Side-chain swaps in a minibinder for a Bacillales endonuclease domain protein

The target is a PD(D/E)XK endonuclease domain-containing protein from Bacillales, or possibly one domain of it: MQLEYSSNHAHITGDFAEHLLLYWLSKNGYECIHVRHIGVDIIASKDGKRIGISVKSRSRKEGKSDYGITMNNPTKHIEKVRKTCENFDCEKYFAFVIDQMGVIKVILTPLKVVEESYRISEKSSQDWNIRRFEADIRTMIFELKW

The starting binder has 66 residues: SAEAERLARFLLELLEPFARALGVKDVSKYERRAFVEGNDIVARIIYQGKTVTFRDDGEELTATVR

The target site has a helical face, including F16, H19, Y23, S26 and K27, beside a strand carrying L144 and K145. Nearby loops supply L3, H11 and W146. The binder lays its first helix against the helical face and pairs its fourth strand with the target's strand.

All structures and binding effects here are predictions, not measurements, and may be mistaken. Each round alters the current lead, initially the starting binder, and is compared with it. Swaps always name binder residues.

Round 1 tries L7F+F54D, and predicted binding is sharply reduced. In the lead, L7 rests against target Y23, S26 and K27, while F54 on the third strand grazes target F16. The variant has no reliable pose. A charge near that greasy ring may be costly, but the swaps cannot be separated.

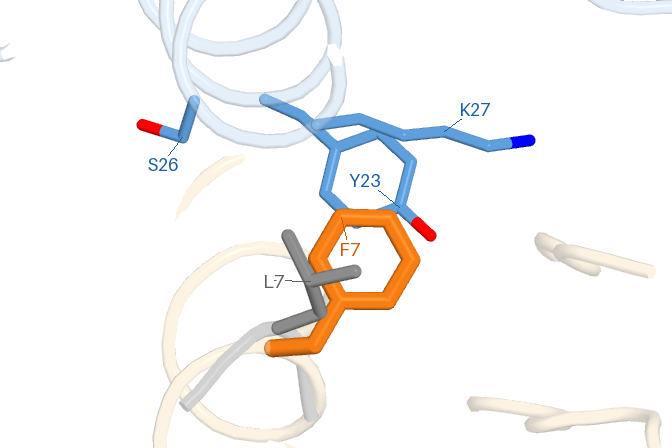
L7F overlaid on the lead's pose, with the old side chain in gray, the new one in orange and target Y23, S26 and K27 in blue. Dashes in these pictures mark polar contacts in a single prediction; the text counts only contacts that most of the models share.

In round 2, L7F+L11W comes out behind in the prediction. W11 keeps leucine's contact with target Y23 and adds a hydrogen bond. However, F7 loses that tyrosine, and binder R6 loses its hydrogen bond to the target S26 backbone. The larger rings may shift the helix.

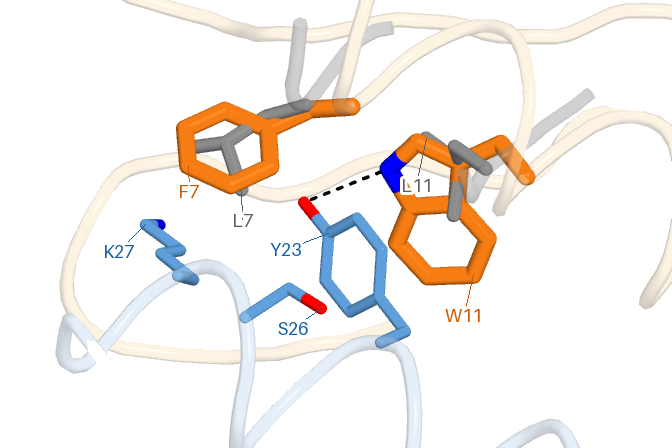
L7F+L11W beside target Y23, S26 and K27.

Round 3, F10Y+L61Y, underperforms badly in silico. Binder F10 normally lies against target Y23 and S26, and L61 nestles among target Y23, W24 and L144. No dependable pose emerges, though both swaps add hydroxyls, which are expensive to bury without a partner.

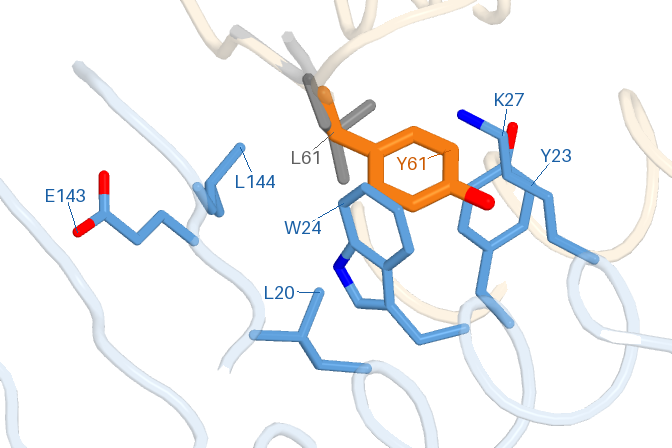
L61Y overlaid on the lead's pose, near target L20, Y23, W24 and L144.

With F10Y+L61F in round 4, predicted binding is essentially unchanged, and the lead stays. Y10 keeps the old contacts and reaches target L22, while F61 trades target W24 for L20. Only the hydroxyl at position 61 separates this variant from the previous one, suggesting that this pocket accepts a ring but not a polar tip.

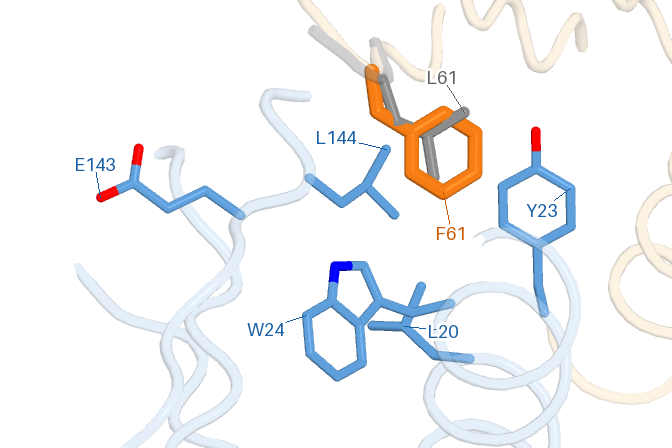
L61F among target L20, Y23, W24 and L144.

Round 5 brings L22V+D56L, which falls far behind in the prediction. The shorter V22 retains target W146 but loses target L3. L56 still touches target K27, but gives up aspartate's salt bridge to it and hydrogen bond to target Y23. Losing those polar links plausibly contributes.

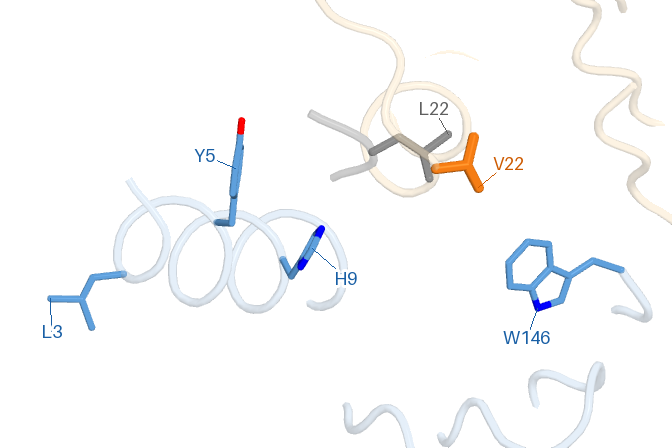
L22V near target L3 and W146.

For round 6, L14G+T62F greatly reduces predicted binding. In the lead, L14 sits mid-helix against target F16, H19 and L20, while T62 skims the target strand. The variant cannot be placed reliably. Glycine removes the side chain and may also loosen the helix.

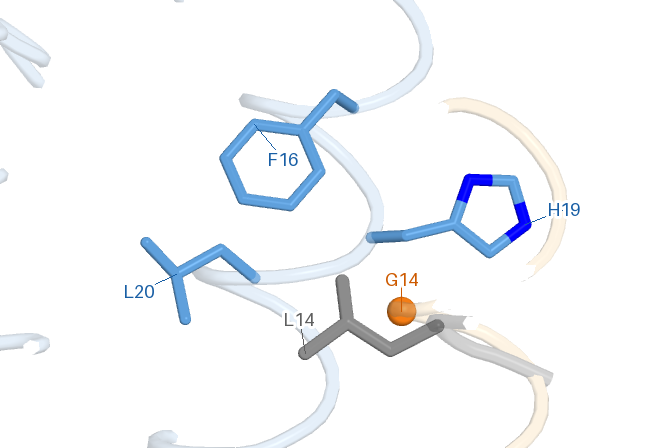
L14G overlaid on the lead's pose, with target F16, H19 and L20.

Round 7 pairs L14E+V65K and underperforms by a wide margin in silico. Charges replace both the leucine facing target F16 and L20 and the valine against target L3. The resulting pose is uncertain, perhaps because these nonpolar patches offer charges little compensation for leaving water.

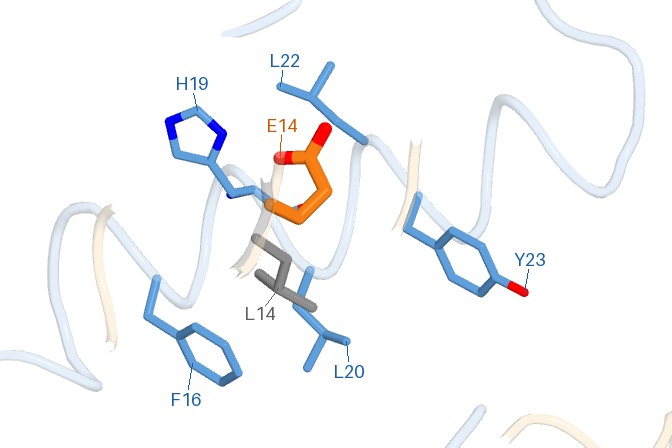
L14E with target F16, H19, L20 and Y23.

In round 8, L7R+L61M reduces predicted binding. M61 preserves the strand pairing and exchanges target W24 for L20, as the tolerated F61 does. R7 keeps target K27 but loses target Y23 and S26. That makes arginine, a positive charge beside a lysine, the likelier cause.

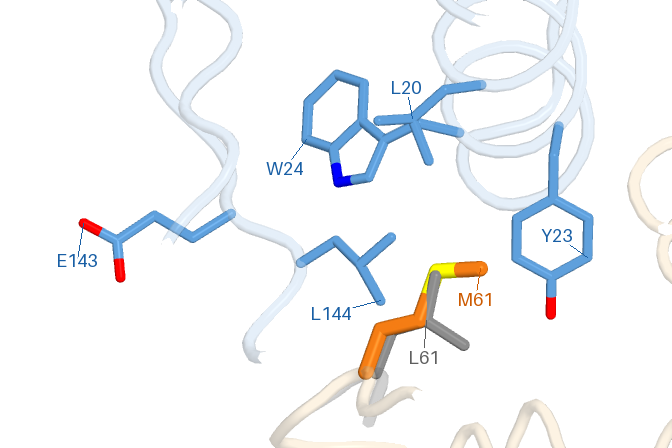
L61M among target L20, Y23, W24 and L144.

Round 9, L14K+E60D, lands far behind in the prediction. Lysine puts a charge where leucine meets target F16 and L20, and aspartate shortens the loop side chain that forms a salt bridge with target K145. Either could hurt, and there is no trustworthy pose to inspect.

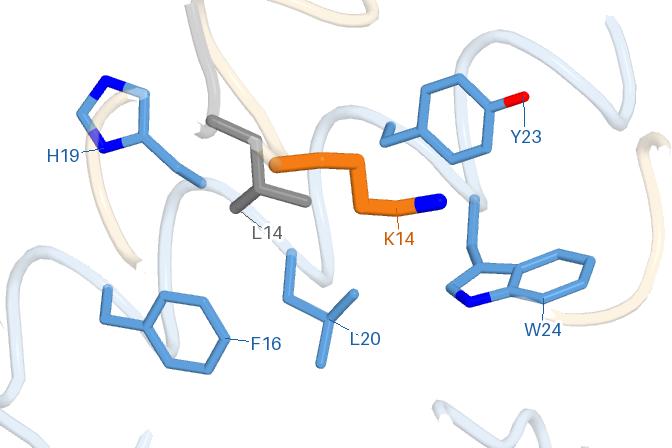
L14K overlaid on the lead's pose, near target F16, H19 and L20.

Round 10 tests K50L+D56M, and predicted binding drops steeply. The new side chains cannot reproduce K50's hydrogen bond to the target M1 backbone or D56's polar links to target Y23 and K27. The pose is unresolved, but the result echoes round 5, which also makes position 56 nonpolar.

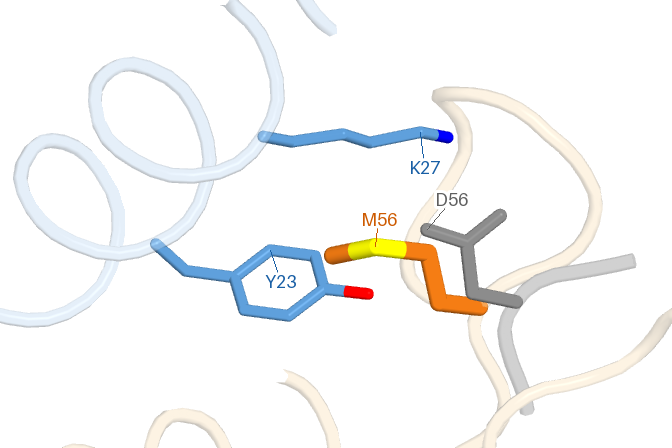
D56M overlaid on the lead's pose, beside target Y23 and K27.

In round 11, E3L+T62Y comes out about level in the prediction and is not kept. Binder position 3 loses its faint touch on target S26, while Y62 leans more firmly on target K145 than threonine does. Losses elsewhere, including binder P17's contacts with target D15 and F16, may offset that gain.

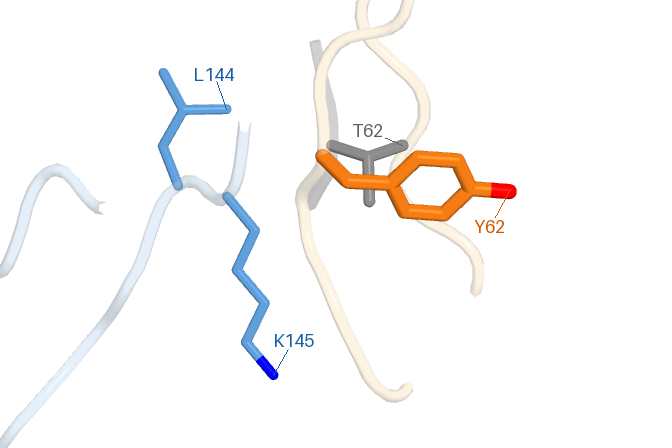
T62Y beside target L144 and K145.

Round 12 tries E13R+L22N, and predicted binding is greatly improved. Like the glutamate before it, R13 only brushes target H19, now also grazing target L22 and H34. N22 leaves target L3 and W146 for light contact with target A10 and H11, and binder F54 gains target L144. Asparagine may suit that loop, but these modest changes do not explain so large a gain. Both swaps enter the current lead.

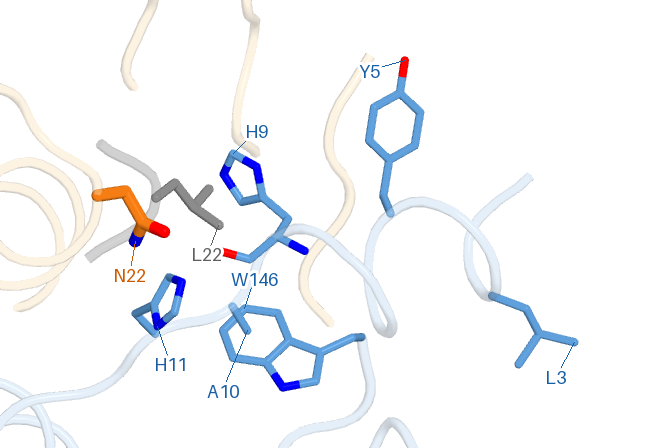
L22N with target L3, A10, H11 and W146.

Round 13, L14A+P17A, outperforms that lead in silico. A14 keeps only target H19, while A17 retains proline's contacts with target D15, F16 and H19. Binder N22 now hydrogen-bonds to the target H11 backbone, and binder V52 reaches target L3. Alanine favors helices whereas proline bends them, so the helix may settle differently. Both swaps carry forward.

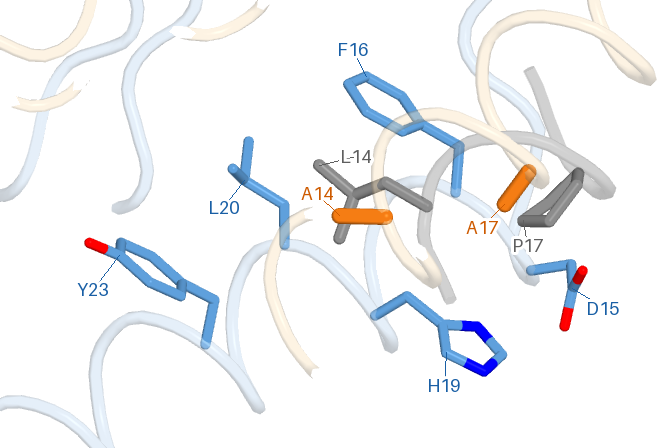
L14A+P17A facing target D15, F16, H19 and L20.

With R6S+T62D in round 14, predicted binding holds about steady, so the lead stands. R6 only grazes target S26 by now, and serine makes no lasting contact. D62, like threonine, skims target L144 and K145. Both positions seem peripheral.

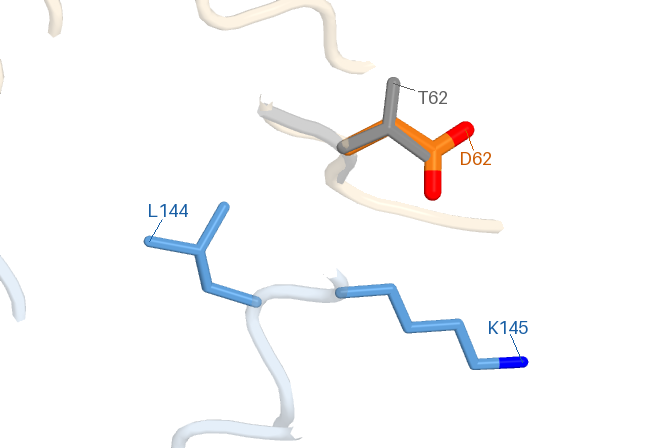
T62D beside target L144 and K145.

Round 15 makes A14Q+L61V, which comes out far behind in the prediction. Q14 regains target F16 and L20, but brings a polar amide to them. V61 keeps the strand pairing and target L144 yet loses target Y23. A polar mismatch, a shorter reach or both could be responsible.

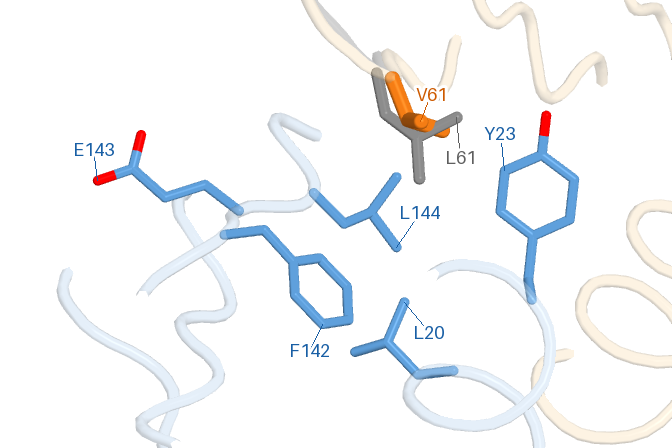
L61V near target L20, Y23 and L144.

In round 16, A21T+D56E underperforms in silico. T21 adds a hydrogen bond to alanine's contact with target T13 and also touches target H11. E56 still hydrogen-bonds to target Y23 but loses the salt bridge with target K27, suggesting that length matters here as well as charge.

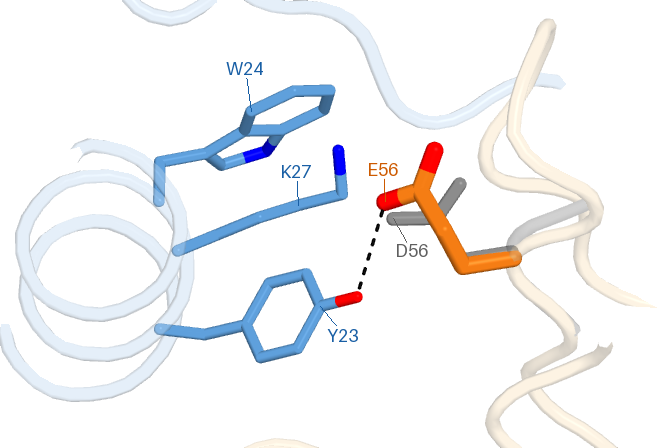
D56E beside target Y23, W24 and K27.

The best design overall carries E13R+L14A+P17A+L22N and comes out far ahead of the start in the prediction, with a confidently modelled interface: SAEAERLARFLLRALEAFARANGVKDVSKYERRAFVEGNDIVARIIYQGKTVTFRDDGEELTATVR

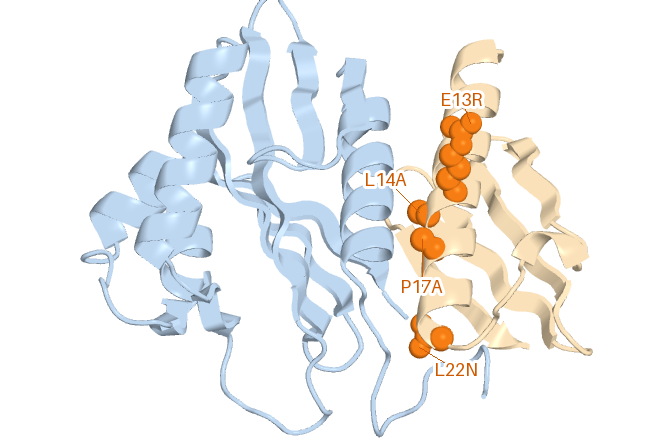
The final complex, with the target in pale blue, the binder in pale orange and the side chains of E13R+L14A+P17A+L22N as orange spheres.

The predictions favor a binder that covers target Y23 and its neighbors with nonpolar L7, F10, L11 and L61, while a short acid at 56 links target Y23 and K27. Binder residues 61 and 63 pair with the backbone of target K145, and binder E60 meets its charge. Along the helix, the favored combination is alanine at 14 and 17, F18 against target F16, and asparagine at 22 by the target H11 loop, accompanied by arginine at 13. Binder positions 3, 6 and 62 appear more forgiving.

Because the swaps come in pairs, most cautions are inferences, the clearest being against tyrosine at 61. The predictions also favor avoiding valine there, phenylalanine or arginine at 7, glycine or polar and charged side chains at 14, and a nonpolar or longer replacement for D56.